# Binder edits against a UPF0113 domain-containing protein

The target is a UPF0113 domain-containing protein from Ignisphaera.

Target sequence: MVEKQLINSVKVLIKDFINKCYSEELFTHLENAFDILSFSSRRRWTKIMLQPVATREIVLKSSKKLRIIGGGILAGWMWKGKFIPSPHLYNFIYDNYQKIGCAVSSKPQGVRAFLYGNDLLLVSLEKVLPPIEKGKYIAVIDSEDFKAIGIGMMLYSEDEIAELIKRGQMLTAIVKNVFDLGIHVRDEMFFI

Starting minibinder sequence: MEDQEEWIKRLVRERIKDMSPDNRKLAFKFLVEYVRILIAPGLPLVWTMFEEGGKAVLVDFSV

Folding the sequences together gives this model.
């Protein structure tokens, strides 16, 4: 009962994210190709995985002898009722559908800074990949290869960013660093 | 050029080389089939995770 209610709420959050940032059609494709799995952490984070349906049977059979405790694409996390998407979800969607939404792309210097845990400065902004909203989570994309390198929170709306540019306030932080792929080196707890 | 089956086996062996001998044998059989299933219809390579001796062991096939 509790597990069923959790699965439904996770599915709704992912559906809302995909519909907003991409399309209803893309969500239907994801829902058909993957099982949506959730794993709770000691700190009450819920890790969300997309396990390919094609592997369902062999995972079940093998789990009798192996303790398989996760698998598939890391879609993101649920924290305090909010979905935080993973860079891996963005990269999967780009690789298979050539689409990026709910994101900003960064020049190389901003990518390097972000991977060290710094916020993204306006001067490093290459392009807004709408929709974006102040206070909402978005991906930071490397402008050179279109790979998501992390997740941030927008500090300004698109209109406010345009105004900052007009005023020449280019050293303003516009995306707060929430999570970056450099964390794989610094904090293995995200995998356990 | 190395055929696909041999490539899959080489990939899996490299990813699990640090597992215990007993778990490595079981994981090899599972992961070869897992990867084969994903490649055959053009599905994306993904990662998976095992518990070994109370520690999680990540096997990452993502690019």
């Amino acid at each position: 009962m509790v597990e069923k209610q959790l699965i439904n709420s996770v599915k709704v959050l992912i559906k809302d994210f995909i519909n907003k940032c991409y399309s209803e059609e893309l969500f239907t494709h994801l829902e058909n190709a993957f099982d949506i799995l959730s794993f709770s952490s000691r700190r009450r984070w819920t890790k969300i995985m997309l396990q390919p349906v094609a592997t369902r049977e062999i995972v079940l059979k093998s789990s009798k002898k192996l303790r398989i405790i996760g698998g598939g694409i890391l879609a993101g996390w649920m924290w305090k009722g909010k979905f935080i998407p993973s860079p891996h979800l963005y990269n999967f969607i780009y690789d298979n559908y050539q689409k990026i939404g709910c994101a900003v792309s960064s020049k190389p210097q901003g990518v390097r800074a972000f991977l060290y845990g710094n916020d993204l400065l306006l001067v490093s902004l290459e392009k807004v990949l709408p929709p974006i909203e102040k206070g909402k989570y978005i991906a930071v994309i490397d402008s050179e290869d279109f790979k998501a390198i992390g997740i941030g929170m927008m500090l300004y709306s698109e209109d406010e960013i345009a105004e900052l540019i007009k005023r020449g306030q280019m050293l303003t932080a516009i995306v707060k660093n929430v999570f970056d792929l450099g964390i794989h080196v610094r904090d293995e707890m995200f995998f356990i | 050029m190395e055929d696909q089956e041999e490539w899959i086996k080489r990939l899996v062996r490299e990813r699990i080389k640090d597992m215990s001998p007993d778990n490595r044998k079981l994981a090899f059989k599972f992961l070869v089939e897992y990867v084969r299933i994903l490649i055959a219809p053009g599905l994306p390579l993904v990662w998976t995770m095992f518990e070994e001796g109370g520690k999680a062991v990540l096997v990452d096939f993502s690019v």

Every structure described here, like every gain, loss or tie, is a computational estimate rather than a measurement.

## 1. Leu26Val, Leu38Ala and Met49Arg

Q: Suppose we drop the mutant combining Leu26Val, Leu38Ala and Met49Arg. Would we miss a better predicted binder?

A: No, predicted binding declines. The starting design remains the parent, meaning the best design so far, on which each mutant is built.

On the binder's second helix, Leu26 rests against target Lys65 and Leu66, and Leu38 against target Pro52 and Thr55. On its first strand, Met49 meets target Ile69 and Gly70 through packing and backbone hydrogen bonds. The mutant cannot be placed reliably on the target. Shorter side chains or the new charge could be responsible, but we cannot separate them.

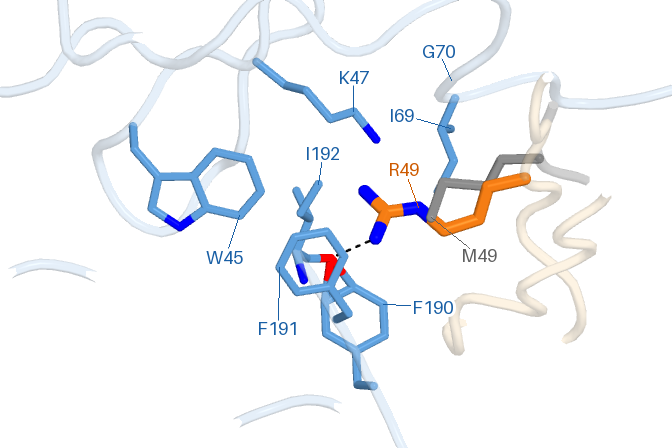
Met49Arg, with the old side chain in gray, the new one in orange, and target residues including Lys47, Ile69 and Gly70 in blue. Throughout, dashed lines are the polar contacts of just the one model drawn; the text goes by what most predictions agree on, which may be fewer bonds.

## 2. Ile37Phe

Q: In the model, does Ile37Phe tighten or loosen the complex?

A: It loosens the modelled complex, so we keep the parent. Binder Ile37, on the second helix, lies against Ala54 and Ile58 of a target helix. With phenylalanine, the binding position becomes uncertain. Perhaps a rigid ring fits poorly where a compact, branched side chain sat.

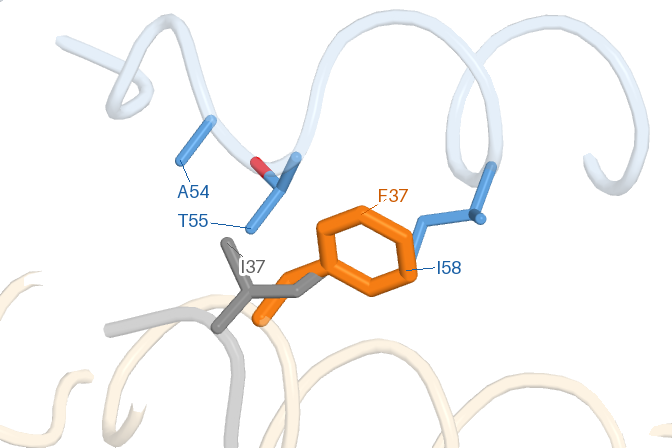
Ile37Phe beside target Ala54, Thr55 and Ile58.

## 3. Trp47Tyr

Q: Could someone tell me whether Trp47Tyr loses or gains predicted affinity relative to the parent?

A: It gains predicted affinity and becomes the parent. Tyrosine preserves this first-strand position's packing against target Met49 and Leu74 and its backbone pairing with target Gly72. It gives up tryptophan's additional hydrogen bond to that glycine and its contact with target Phe191. Elsewhere, binder Ile37 reaches target Thr55, while binder Val46 leaves target Pro52. The smaller ring may let the strand settle more comfortably, though the contacts alone do not explain the gain.

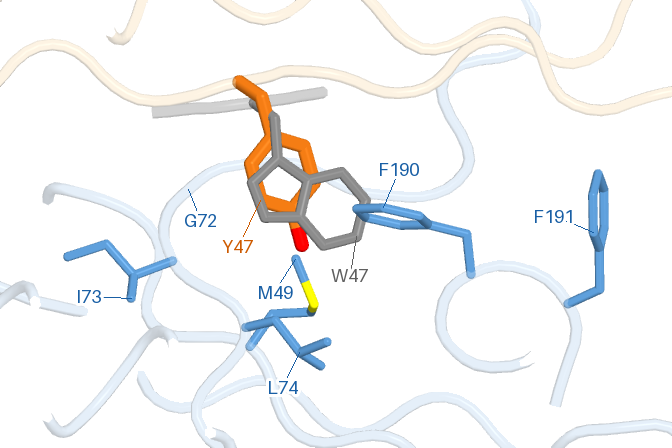
Trp47Tyr among target residues including Met49, Gly72, Leu74 and Phe191.

## 4. Ala56Pro

Q: True or false: Ala56Pro boosts the binder's predicted affinity.

A: False; predicted affinity falls sharply, and the parent stands. Binder Ala56, on the second strand, only grazes target Ile69, and the mutant has no dependable bound arrangement. Proline restricts the backbone and lacks an amide hydrogen, so it can disturb strands. That may matter in this particular parent, but so faint a contact does not account for the loss.

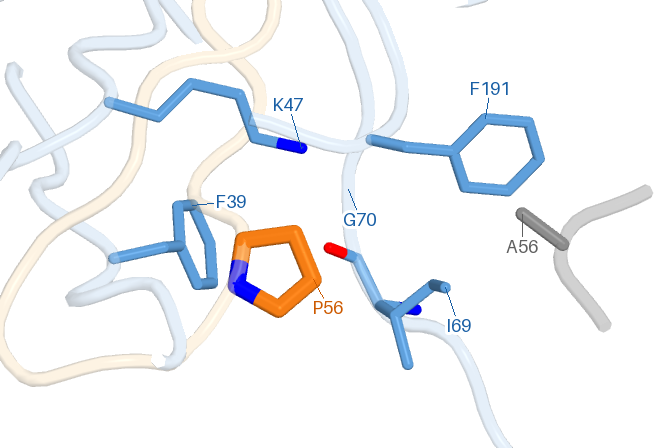
Ala56Pro laid onto the parent's pose, near target residues including Phe39, Lys47 and Ile69.

## 5. Ala27Ile

Q: Compare the Ala27Ile mutant with the parent: which is predicted to bind more tightly?

A: The prediction favors the parent, which we keep. Binder Ala27, on the second helix, just brushes target Leu66, whereas isoleucine packs against it. Added contact is therefore no guarantee of improvement. One possible cost is that isoleucine, branched close to the backbone, suits a helix less well than alanine.

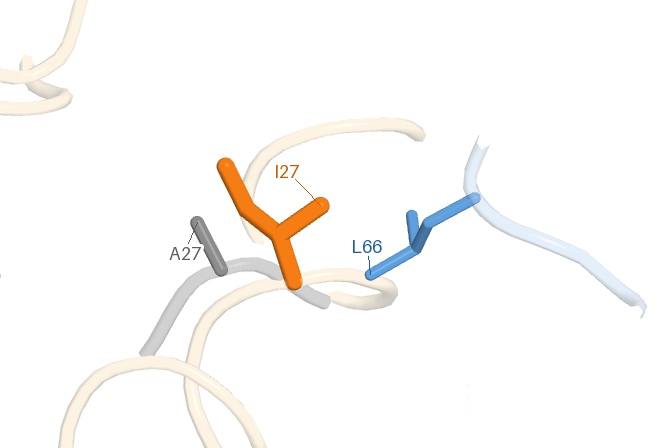
Ala27Ile next to target Leu66.

## 6. Ile37Met

Q: Tell me whether Ile37Met gains or loses predicted affinity.

A: It loses predicted affinity and is set aside. Binder Ile37 now touches target Ala54, Thr55 and Ile58, but with methionine the model finds no convincing placement. Both a ring and a flexible chain have fared worse here, suggesting that hydrophobicity alone cannot replace isoleucine's shape in this helix arrangement.

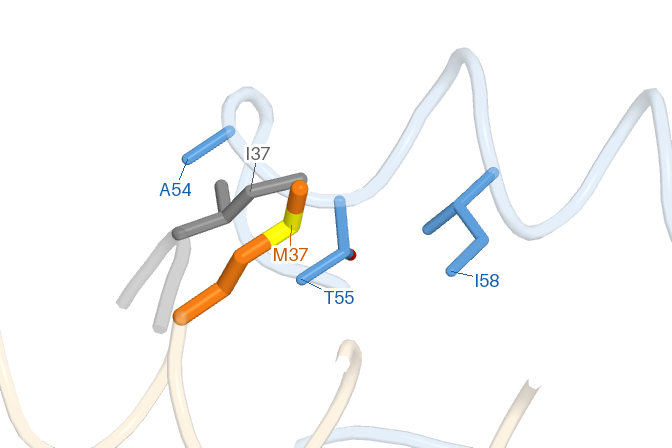
Ile37Met with target Ala54, Thr55 and Ile58.

## 7. Pro41Asn

Q: I'm tempted to leave Pro41Asn off the panel. Would that mean missing a better predicted binder?

A: Yes, it is predicted to bind better, and it becomes the parent. Binder Pro41, at the end of the second helix, has no consistent target contact, and asparagine only skims target Ala54. More happens at binder Tyr47, which gains packing against target Gly71 and Ile192 and a hydrogen bond to the latter's backbone. Removing proline may relax the helix end, letting the following loop and strand adjust.

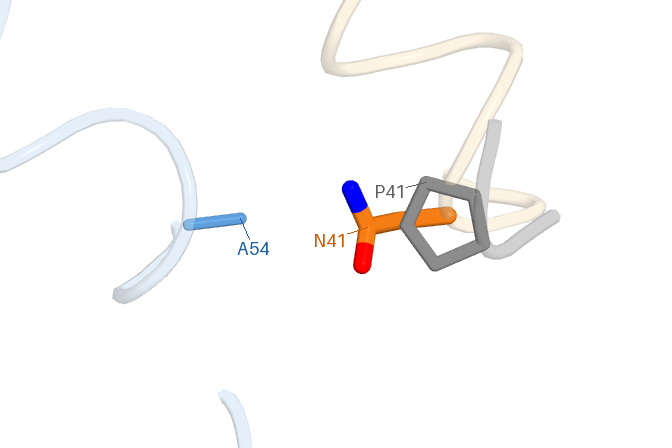
Pro41Asn near target Ala54.

## 8. Ala56Pro

Q: With binder Asn41 in place, does Ala56Pro tighten or loosen the modelled complex?

A: Neither; computed binding is about the same, and we retain alanine. Either residue makes only glancing contact with target Ile69. The large penalty of mutant 4 is gone, although the two parents differ only at position 41. An edit's effect can depend on the sequence that receives it.

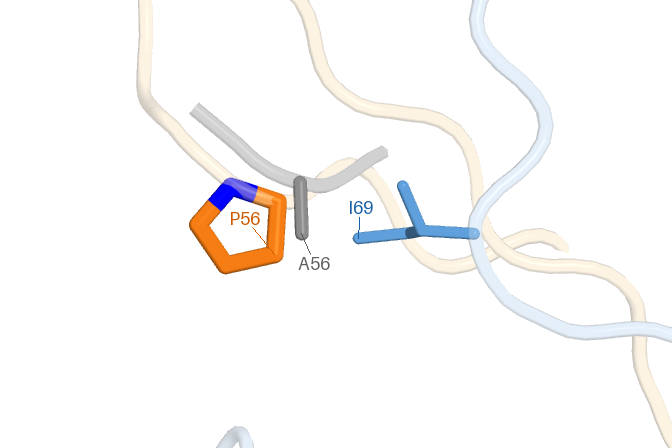
Ala56Pro beside target Ile69.

## 9. Phe50Tyr

Q: Who can tell me whether Phe50Tyr loses or gains predicted affinity against the parent?

A: It loses predicted affinity, so phenylalanine stays. Both rings reach from the binder's first strand to target Leu66 and Ile68. In the mutant, however, binder Tyr47 parts from target Gly71, and binder Met49 from target Met189. A hydroxyl is plausibly unwelcome on this hydrophobic patch, and accommodating it may disturb the strand.

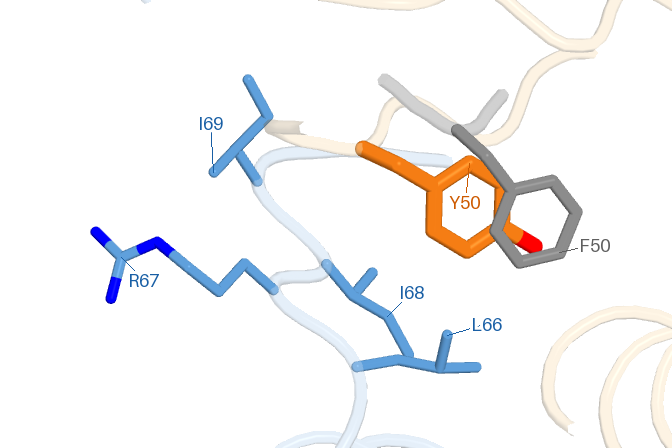
Phe50Tyr alongside target Leu66, Arg67, Ile68 and Ile69.

## 10. Val46Tyr

Q: True or false: Val46Tyr raises predicted affinity.

A: True, predicted affinity rises, and we carry the edit forward. Binder Val46, in the loop before the first strand, contacts target Gly72 and Ile73. Tyrosine keeps both and extends to target Pro52. Meanwhile, binder Leu38 loses that proline, and binder Pro44 loses target Phe92. Aromatic rings often stack well on proline, which may outweigh those losses.

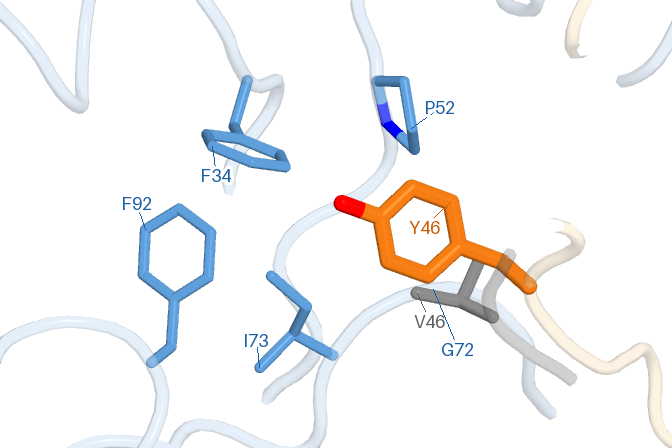
Val46Tyr among target residues including Pro52, Gly72, Ile73 and Phe92.

## 11. Ala56Pro

Q: Which is expected to bind more tightly, the parent carrying Tyr46 or its Ala56Pro mutant?

A: Neither; they look equivalent in the prediction, and the parent stays. Binder Ala56 lightly touches target Ile69 and Met189, while proline brushes only the former. Binder Glu51 also stops packing against target Arg67, with no evident cost. Proline again appears tolerated without offering an advantage.

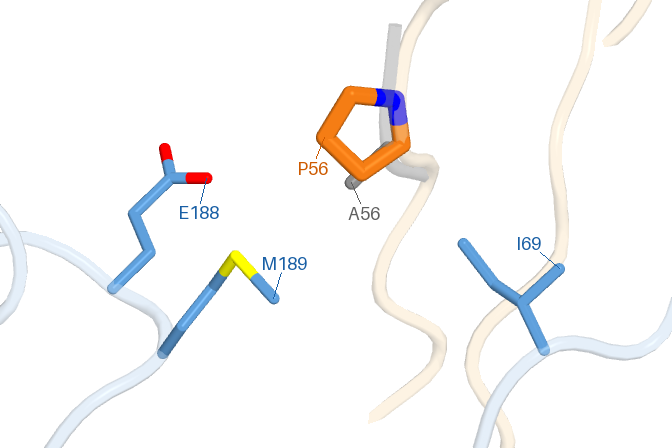
Ala56Pro with target Ile69, Glu188 and Met189.

## 12. Leu26Tyr

Q: Tell me, does Leu26Tyr gain or lose predicted affinity?

A: Neither; predicted affinity is essentially unchanged, and we keep leucine. Both side chains lean from the binder's second helix onto target Lys65 and Leu66. This target loop seems to have room for a ring but to offer it nothing extra.

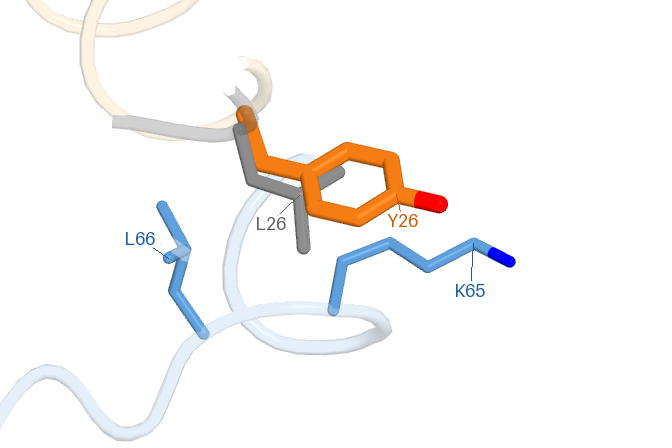
Leu26Tyr beside target Lys65 and Leu66.

## 13. Phe30Gly, Tyr34Phe and Ile37Arg

Q: If we skip the mutant combining Phe30Gly, Tyr34Phe and Ile37Arg, do we miss a better predicted binder?

A: Yes, predicted binding improves, and this becomes the parent.

All three edits lie on the second helix, and the binder shifts on the target. Binder Phe30 covers target Ile58, Val59, Ser62 and Ile68, whereas glycine merely grazes target Leu66 and Ile68. Binder position 34, shedding its hydroxyl, keeps target Ile58 and Val59 and trades Thr55 for Ile68. At binder position 37, arginine gives up target Ala54, retains Ile58 and hydrogen-bonds to the backbone of target Lys61.

Elsewhere, binder Ala27 and Leu31 take over target Leu66 as binder Leu26 leaves that loop, and binder Leu38 replaces Glu33 against target Ile58. Binder Phe34 seems to inherit the hydrophobic patch that Phe30 vacates, but this mutant alone cannot assign credit to any one edit.

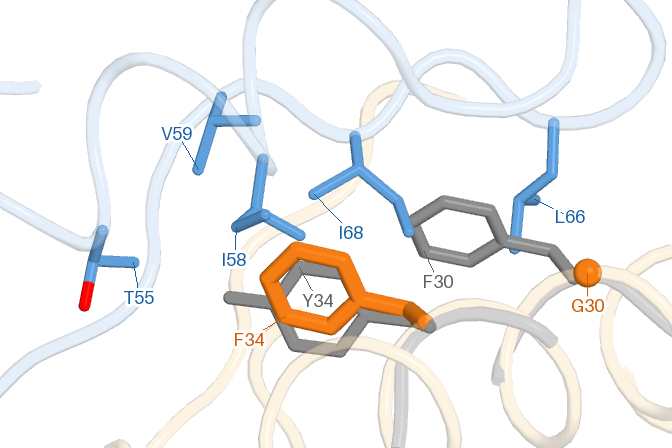
Tyr34Phe and Phe30Gly, with the old binder laid onto the new pose, near target Thr55, Ile58, Val59, Leu66 and Ile68.

## 14. Gly30Phe

Q: Does Gly30Phe tighten or loosen the modelled complex?

A: It greatly loosens the modelled complex, so glycine stays. In place of glycine's faint contacts, the ring regains target Ile58, Val59, Ser62 and Ile68, and the binder shifts again. Binder Leu26 returns to target Lys65 and Leu66, and binder Asn23 also meets that leucine, while binder Ala27 and Leu31 lose it. Binder Phe34 loses target Ile68.

This reversal isolates position 30: alongside binder Phe34 and Arg37, the prediction strongly prefers glycine to phenylalanine. The two rings probably compete for one patch.

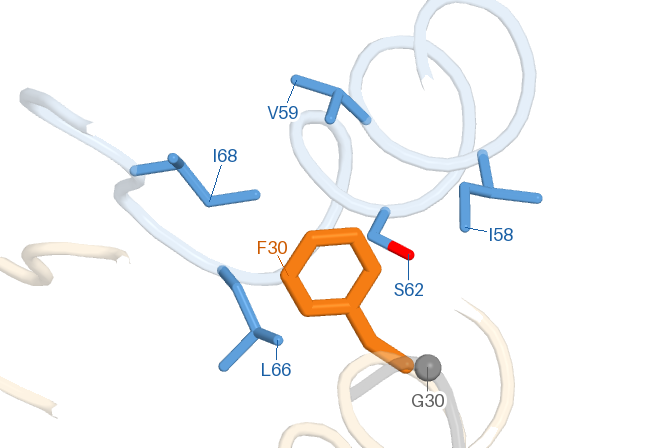
Gly30Phe, with the old binder laid onto the new pose, near target Ile58, Val59, Ser62, Leu66 and Ile68.

## 15. Met49Asn, Ala56Met and Leu58Val

Q: Would anyone care to say whether Met49Asn, Ala56Met and Leu58Val together lose or gain predicted affinity?

A: They lose a great deal of predicted affinity, and the parent stands. Binder Met49 nestles against target Phe39, Lys47, Met49, Ile69 and Gly70, pairing its backbone with the last two. On the second strand, binder Leu58 touches target Leu74, while binder Ala56 has no steady partner. The mutant yields no trustworthy bound structure. Putting short, polar asparagine in a largely nonpolar site is a likely cost, although the other edits may contribute.

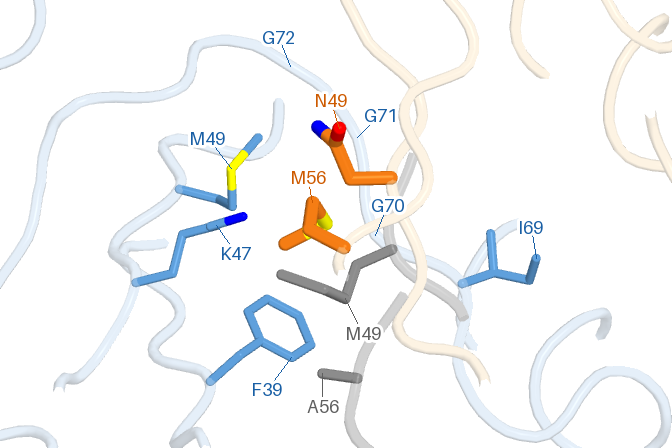
Met49Asn and Ala56Met among target residues including Phe39, Lys47, Met49, Ile69 and Gly70.

## What this target wants from a binder

The best design overall is mutant 13, predicted to bind far better than the start. It carries Phe30Gly, Tyr34Phe, Ile37Arg, Pro41Asn, Val46Tyr and Trp47Tyr.

Final sequence: MEDQEEWIKRLVRERIKDMSPDNRKLAFKGLVEFVRRLIANGLPLYYTMFEEGGKAVLVDFSV

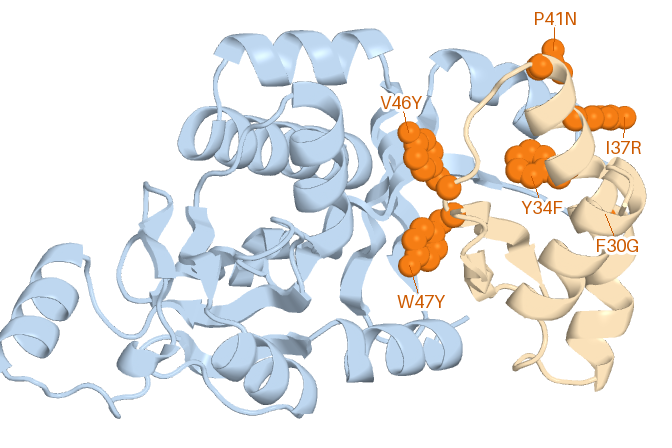
The whole final complex, with the target in pale blue, the binder in pale orange and side chains that differ from the start as orange spheres.

The predictions favor a binder strand that pairs with the target's backbone: Tyr47 with target Gly72, Met49 with target Ile69 and Gly70, and Glu51 with target Arg67, where it also forms a salt bridge. Along this stretch of the binder, they prefer tyrosine at 46 to reach target Pro52, tyrosine over tryptophan at 47, where it finally meets target Leu74 and hydrogen-bonds to target His88, and phenylalanine at 50 against target Leu66 and Ile68. Methionine is the safest choice at binder position 49, although its polar replacements appear only alongside other edits.

On the binder's second helix, the predictions favor Gly30, Phe34 and Arg37 as a set, with the ring on target Ile58, Val59 and Ile68 and the arginine reaching the backbone of target Lys61. Nonpolar binder Ala27 and Leu31 cover target Leu66, and asparagine is preferred to proline at the helix end.

They argue against a ring at binder position 30 once that set is in place, and against a hydroxyl at 50. In the earlier pose, they also disfavor isoleucine at 27 and phenylalanine or methionine at 37. Proline at 56 is at best neutral in the predictions and, in one parent, very costly.